# Minibinder mutations at the interface with a DUF4325 protein

The target is a DUF4325 domain-containing protein from an unclassified Pseudoalteromonas.

Target sequence: MIKLNLKDFSKSPFGRYKSDSKYSAEVFRDTILIPALLSNEHVELDLNGLDVELGSSFLEETFGGLVRSNKFSSTELTTRLTLVSDDSYDVKRIEKYITNASKSHQGFAAKMNR

Starting binder: GRRVIDVAMPSGNIFFQVLLDEDDYLVVKEYEFNEDGATFVREKLKIPVSALSPEEREKLIKAADNGGREDELEAAEVVERLLAAQ

Folding the sequences together gives this model.
Amino acid sequence: MIKLNLKDFSKSPFGRYKSDSKYSAEVFRDTILIPALLSNEHVELDLNGLDVELGSSFLEETFGGLVRSNKFSSTELTTRLTLVSDDSYDVKRIEKYITNASKSHQGFAAKMNR
Amino acid sequence: GRRVIDVAMPSGNIFFQVLLDEDDYLVVKEYEFNEDGATFVREKLKIPVSALSPEEREKLIKAADNGGREDELEAAEVVERLLAAQ
Repeated sequence: MIKLNLKDFSKSPFGRYKSDSKYSAEVFRDTILIPALLSNEHVELDLNGLDVELGSSFLEETFGGLVRSNKFSSTELTTRLTLVSDDSYDVKRIEKYITNASKSHQGFAAKMNR
Repeated sequence: GRRVIDVAMPSGNIFFQVLLDEDDYLVVKEYEFNEDGATFVREKLKIPVSALSPEEREKLIKAADNGGREDELEAAEVVERLLAAQ
């Protein structure tokens, strides 16, 4: 098990892609979160201590992007990724983004197989 | 409930966050980012949620809840219009 703090990556993460910011979701997801998940059975990610509110673009691309990467299923993430946050809105929203990405990914595959 | 939406601006190193509390206010905060992260600059807008049309409110809620890029573009259009109306 490894413990990660988002504030150690940036106290002010924002945006989806590395072209938006070096503190974007794509950078965090690809250089820190995915490698941690590939090297550890469990990852605990603490979201506290930031200087900004976590926004839709950063959260959806980070966590929806885990599913879209085809490296992790949404079911797998429920047991391998633990979110630590004083803000239940952030946790609920992230779970929704993961679920939505799984449904869109499955729906695309089902359409292609018809 | 509270919602937070990111809206990137087309120029420079500035972005907006839109905070929507359905029982209170829509707030637009301006941030400037640099090599150390993002720094709050100012509150660009604070209006009662009742000042939003049903269509505007729906677009902002959808962007926050779904987080899709098309939803974000629609929310950005709402924010631009609200800022221009000042």

All structures and binding effects described here are computed, and none is measured.

## Around target Arg16 and Ser12

Step 1 makes the binder mutations Leu19→Asn and Glu72→Arg. Leu19 has no persistent contact, while Glu72 forms a salt bridge with target Arg16 and a hydrogen bond with target Ser57. Predicted affinity decreases. Both bonds disappear and Asn19 only grazes target Glu53. Placing a positive charge near target Arg16 may be the cost.

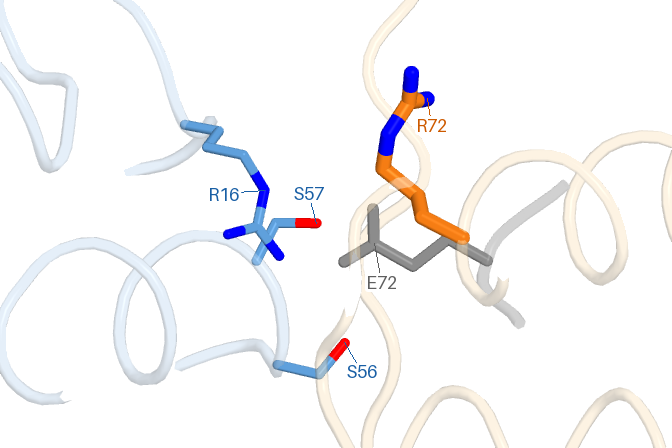
Glu72→Arg with target Arg16, Ser56 and Ser57; the old side chain is gray, the new one orange and target residues blue. Dashes in these pictures mark polar contacts in a single prediction; the discussion ignores those that don't recur across predictions.

Step 2 returns to the starting binder with Phe15→Asn and Gly67→Thr. Phe15 rests against target Phe14, and the Gly67 backbone hydrogen-bonds to target Arg16. The pair is predicted to bind more weakly. Asn15 still meets target Phe14, but Thr67 loses the hydrogen bond. A branched side chain may fit this loop poorly, though losing the ring could also matter.

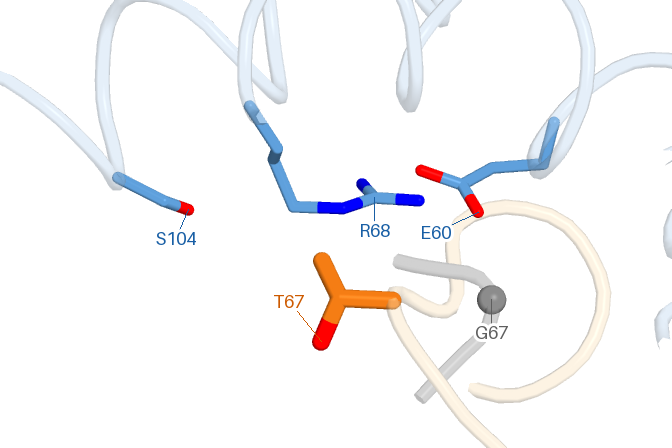
Gly67→Thr with target Glu60, Arg68 and Ser104, the old binder overlaid on the new pose.

Step 3 tries Asn66→Tyr and Gly68→Glu, at positions that lightly brush target Asn100 and its surroundings, and target Arg16, respectively. Predicted affinity is essentially unchanged. Tyr66 leans on target Asn100 and Glu68 pairs with target Lys111, but binder Val4 loses contact with target Tyr89, so gains and losses may cancel.

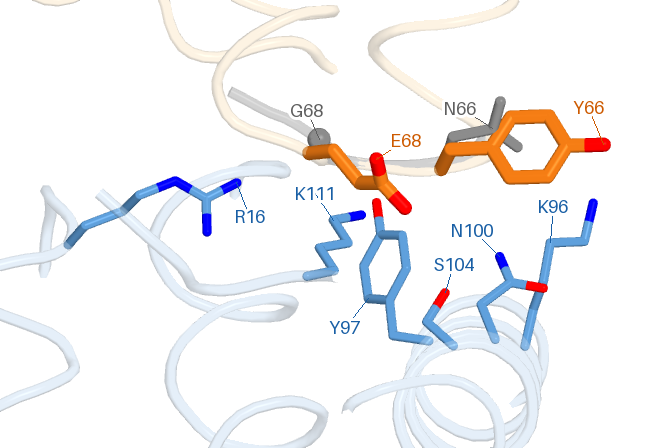
Asn66→Tyr and Gly68→Glu with target Arg16, Lys96, Tyr97, Asn100 and Lys111.

In step 4, Glu35→Leu and Ala38→Lys replace residues whose backbones hydrogen-bond to target Tyr23 and Ser12, respectively. The calculation shows no clear preference. Neither new residue holds a contact, but binder Thr39 picks up a bond to target Ser12, suggesting that the original bonds are replaceable.

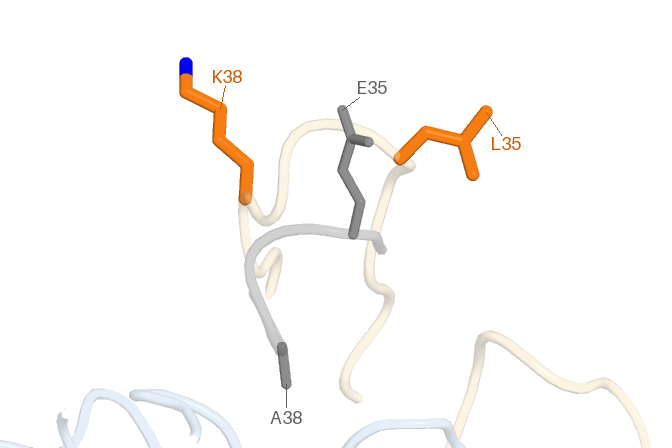
Glu35→Leu and Ala38→Lys, the old binder overlaid on the new pose, with no target residue near enough to draw.

Step 5 combines Arg3→Thr, where the arginine lies against target Tyr89, with Glu35→Ser, where the backbone bonds to target Tyr23. Predicted binding stays about level. Thr3 hardly reaches the tyrosine, while Ser35 keeps its backbone bond. Neither original side chain seems essential.

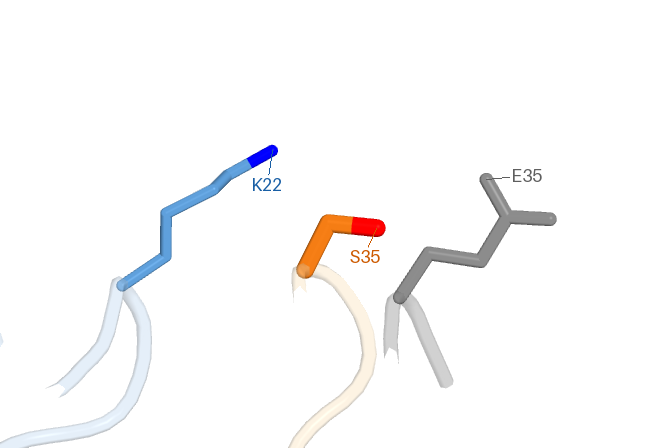
Glu35→Ser with target Lys22.

Step 6 introduces Ala38→Glu and Glu72→Thr, changing the partners of target Ser12 and of target Arg16 and Ser57. This design is predicted to bind more tightly and becomes the best design so far, so both mutations carry forward. Glu38 makes no lasting contact and Thr72 gives up the salt bridge. However, binder Val4 gains a backbone-to-backbone bond with target Ser56, and binder Asp6 gains bonds to the backbone of target Gly15 and Ser56. Better seating of the first strand may explain the gain, which cannot be assigned to either mutation alone.

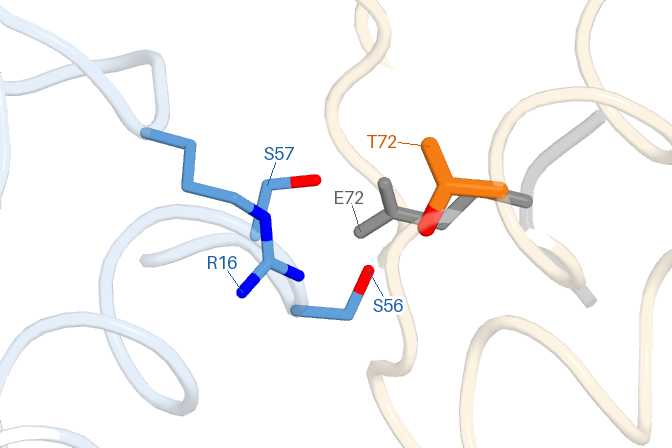
Glu72→Thr with target Arg16, Ser56 and Ser57.

## The first strand and its neighbors

Step 7 makes Arg2→Thr and Ala63→Leu. Arg2 forms salt bridges with target Glu53 and Asp87 and lies against target Tyr89; Ala63 skims target Ser56. Predicted affinity decreases sharply. Thr2 loses both salt bridges, Leu63 finds no partner, and binder Val4 lets go of target Tyr89. A short, neutral residue probably cannot anchor the strand at this acidic patch.

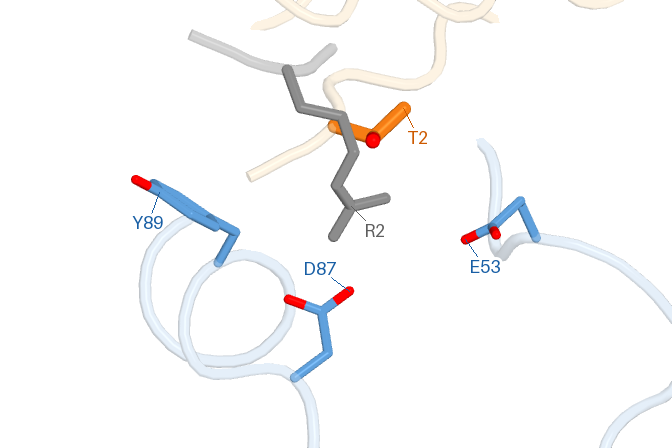
Arg2→Thr with target Glu53, Asp87 and Tyr89.

Step 8 pairs Ile5→Asn with Gly67→Leu. Ile5 is in marginal contact with target Gly55 and Ser56, and Gly67 bonds to target Arg16. The calculation strongly disfavors the pair. Leu67 loses that bond, and binder Val4 and Asp6 both lose bonds to target Ser56. Either a bulkier loop or a polar residue at position 5 could unsettle the strand.

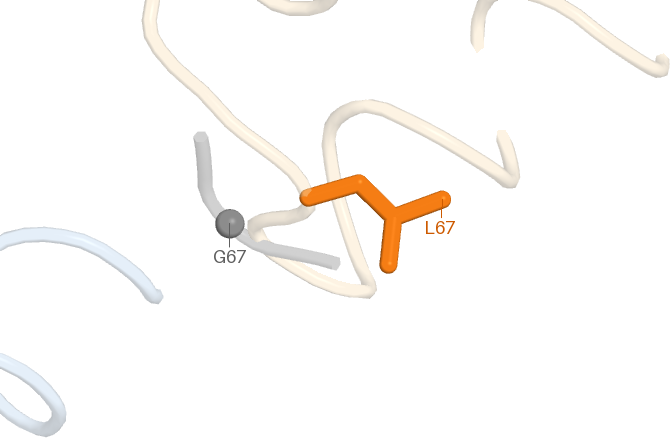
Gly67→Leu, the old binder overlaid on the new pose, with no target residue near enough to draw.

Step 9 tests Asp6→Ala and Thr39→Pro. Asp6 hydrogen-bonds to the backbone of target Gly15, Ser56, Ser57 and Phe58, whereas Thr39 only brushes target Ser12. The change is expected to hurt. Pro39 settles against target Ser12 and Val52, but Ala6 loses the whole network. Target Ser56 begins a helix, where exposed backbone NH groups probably suit a carboxylate.

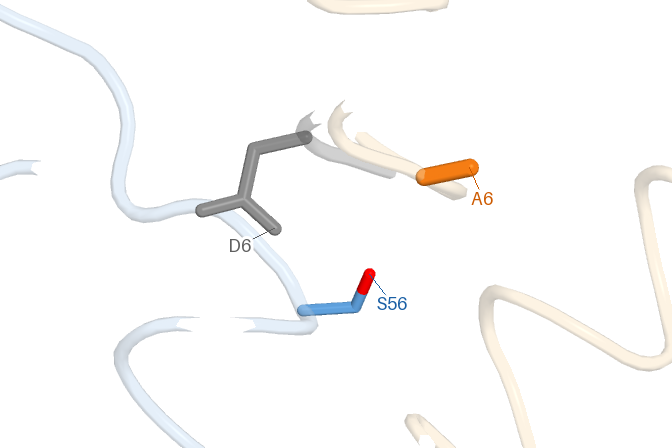
Asp6→Ala with target Ser56, the old binder overlaid on the new pose.

In step 10, the mutations are Val4→Leu and Phe15→Glu. Val4 sits against target Glu53 and Tyr89, its backbone bonding to target Ser56, Tyr89 and Arg93; Phe15 meets target Phe14. Predicted binding weakens. Leu4 retains all these contacts while Glu15 has none, which makes the lost aromatic contact the likelier cause.

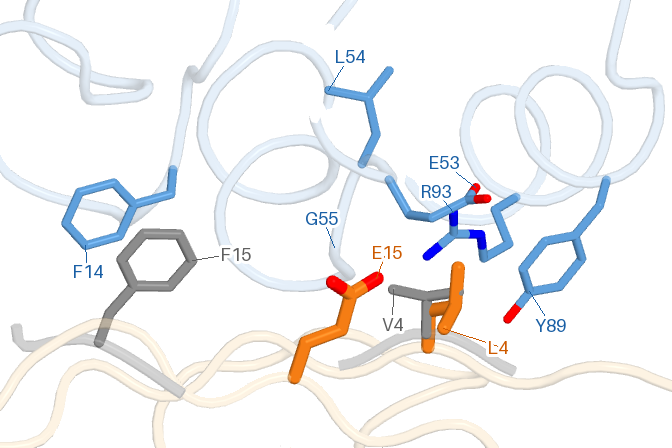
Val4→Leu and Phe15→Glu with target Phe14, Glu53, Tyr89 and Arg93.

Step 11 applies Asp6→Asn and Phe15→Tyr to the residues engaging the target's helix start and its Phe14. The design is predicted to bind much more weakly. Tyr15 keeps the ring contact and adds a bond to the backbone of target Asp20, but the Asn6 side chain loses the bonds to the target backbone. The similar shape apparently cannot replace the carboxylate, although Tyr15 may share the blame.

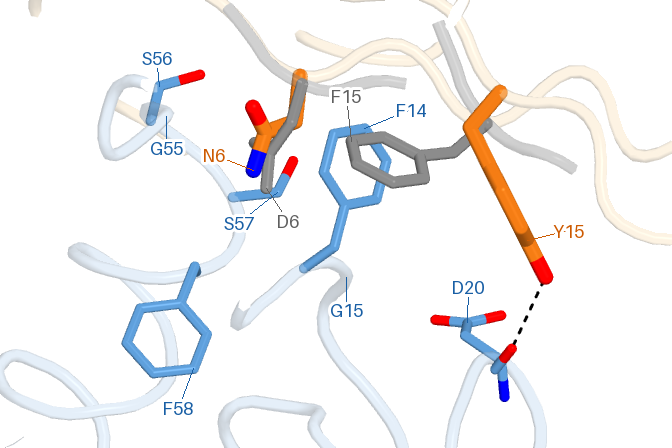
Asp6→Asn and Phe15→Tyr with target Phe14, Gly15, Asp20 and Gly55 through Phe58.

## The helical contacts and flanking strands

Step 12 makes Asn66→Ser and Gly67→Asp. Asn66 grazes target Glu60, Lys96, Tyr97 and Asn100, and Gly67 bonds to target Arg16. Predicted affinity decreases steeply. Ser66 holds no contact, and Asp67 loses the bond and presses against target Ser56, which loses its backbone bond to binder Val4. A side chain at 67 may crowd the site the first strand needs.

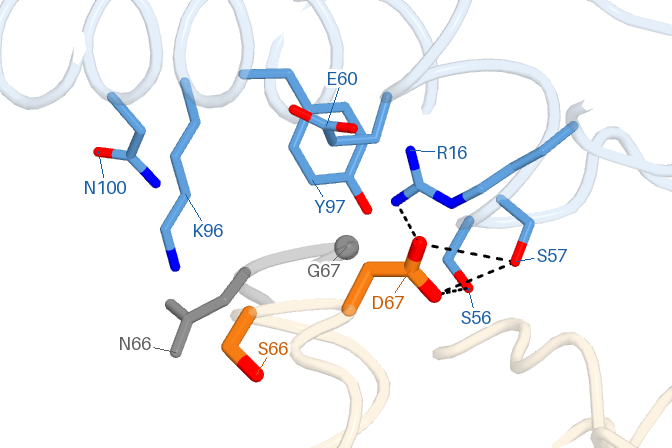
Asn66→Ser and Gly67→Asp with target Arg16, Ser56, Glu60 and Tyr97.

Step 13 combines Ile5→Phe and Asp65→Lys. The old residues make only glancing contacts, Ile5 with target Gly55 and Ser56, and Asp65 with target Lys96, Tyr97 and Asn100. This is expected to hurt considerably. The Lys65 backbone bonds to target Lys96, but binder Arg2 and Val4 lose contact with target Tyr89. The bulky ring may displace the strand, or the two lysines may repel.

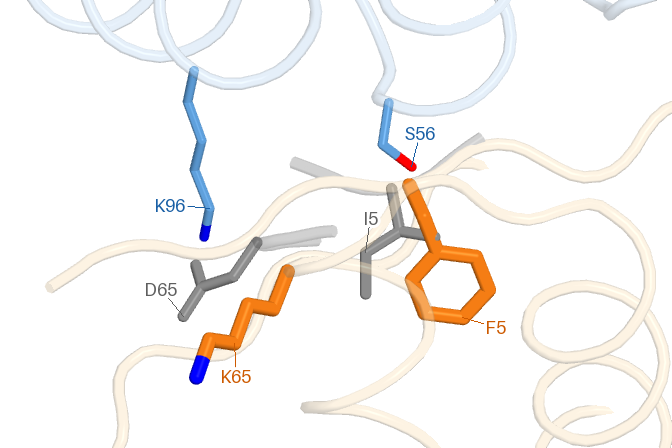
Ile5→Phe and Asp65→Lys with target Ser56 and Lys96.

Step 14 tries Arg2→Tyr and Phe33→Trp. Arg2 bridges target Glu53 and Asp87, and Phe33 lies against target Ser12 and Phe14. The pair is disfavored by the calculation. Tyr2 forms no salt bridge, and Trp33 trades its contacts for target Tyr23. Either loss could account for the result.

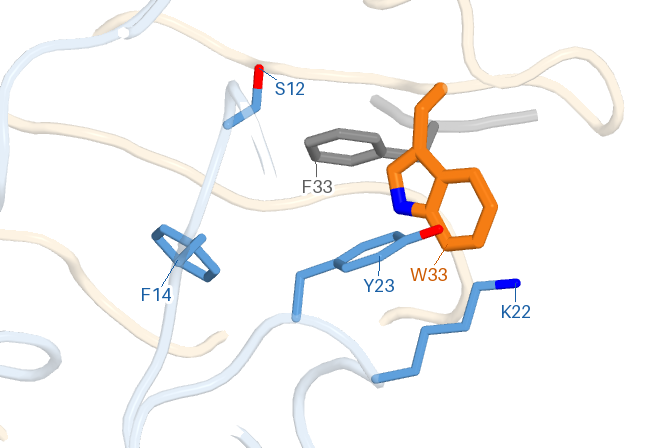
Phe33→Trp with target Ser12, Phe14, Lys22 and Tyr23.

In step 15, Arg2→Leu and Asp6→Glu alter the partners of the target's acidic patch and helix start. Predicted affinity decreases greatly. Glu6 still bonds to the backbone of target Gly15, Ser57 and Phe58, but not Ser56, and Leu2 loses both salt bridges. The missing positive charge is a likely cause, and the longer acid may add to it.

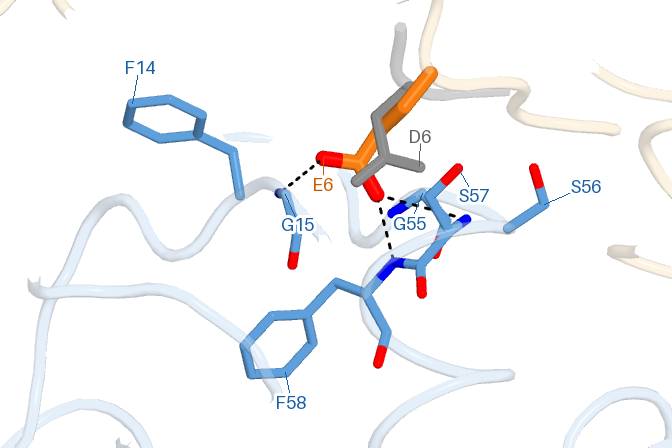
Asp6→Glu with target Phe14, Gly15 and Gly55 through Phe58.

Step 16 makes Ala8→Glu, where the alanine just reaches target Asp20, and Gly67→Ala, where the glycine bonds to target Arg16. The design is predicted to bind more weakly. Ala67 keeps that bond and meets target Ser56, Glu60 and Tyr97, while binder Asp6 loses bonds to target Gly15 and Ser57. Glu8 bonds to the backbone of target Arg16 but approaches the like-charged target Asp20. Repulsion and crowding are both plausible.

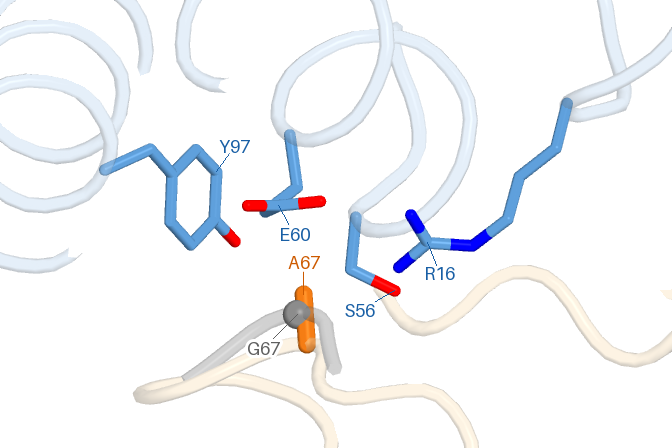
Gly67→Ala with target Arg16, Ser56, Glu60 and Tyr97.

Step 17 introduces Val7→Ile and Asp36→Pro, at positions with no persistent target contact. Predicted affinity increases, and both mutations are kept. Neither new residue engages the target, but binder Val4, Ala8 and Phe15 gain contacts with target Gly55, Phe14 and Val52, respectively. The effect is presumably indirect, perhaps through firmer internal packing or a stiffer loop.

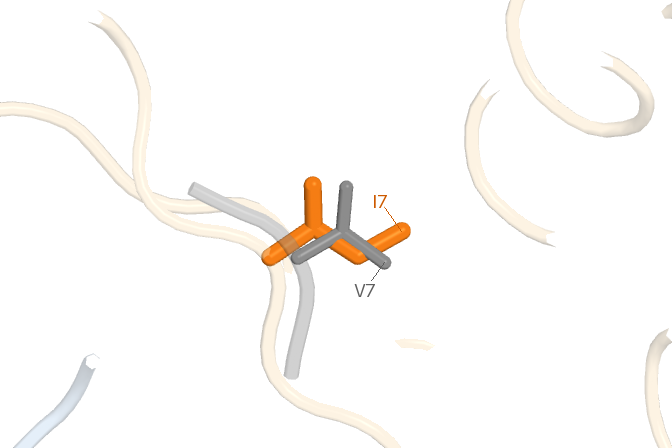
Val7→Ile, with no target residue near enough to draw.

## What the predictions favor

The best design overall carries Val7→Ile, Asp36→Pro, Ala38→Glu and Glu72→Thr. It is predicted to bind far more tightly than the starting binder, with a confidently modelled interface.

Final binder: GRRVIDIAMPSGNIFFQVLLDEDDYLVVKEYEFNEPGETFVREKLKIPVSALSPEEREKLIKAADNGGREDTLEAAEVVERLLAAQ

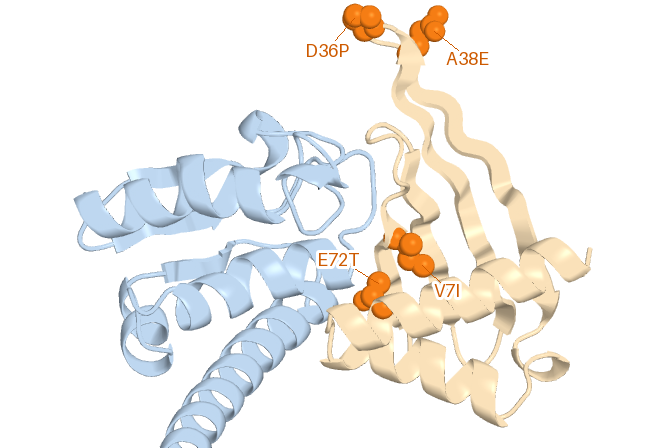
The final complex, with the target pale blue, the binder pale orange and side chains that differ from the start as orange spheres.

Because mutations come in pairs, individual preferences remain inferences. The predictions favor a well-seated first binder strand: arginine at 2 for target Glu53 and Asp87, a modest hydrophobic residue such as valine at 4 against target Tyr89, and aspartate at 6 for the backbone of target Gly15 and Ser56 through Phe58. They also favor phenylalanine at binder 15 and 33 around target Phe14, and glycine at binder 67 beside target Arg16. Binder positions 3, 35 and 38 appear tolerant, and the salt bridge from 72 is dispensable.

The calculations argue against removing the charge at binder 2 or 6, adding a side chain at 67, or replacing Ile5 with a polar or aromatic residue. They also suggest avoiding like charges near target Arg16, Asp20 and Lys96. New peripheral contacts bring no predicted gain when the first strand loses its hold.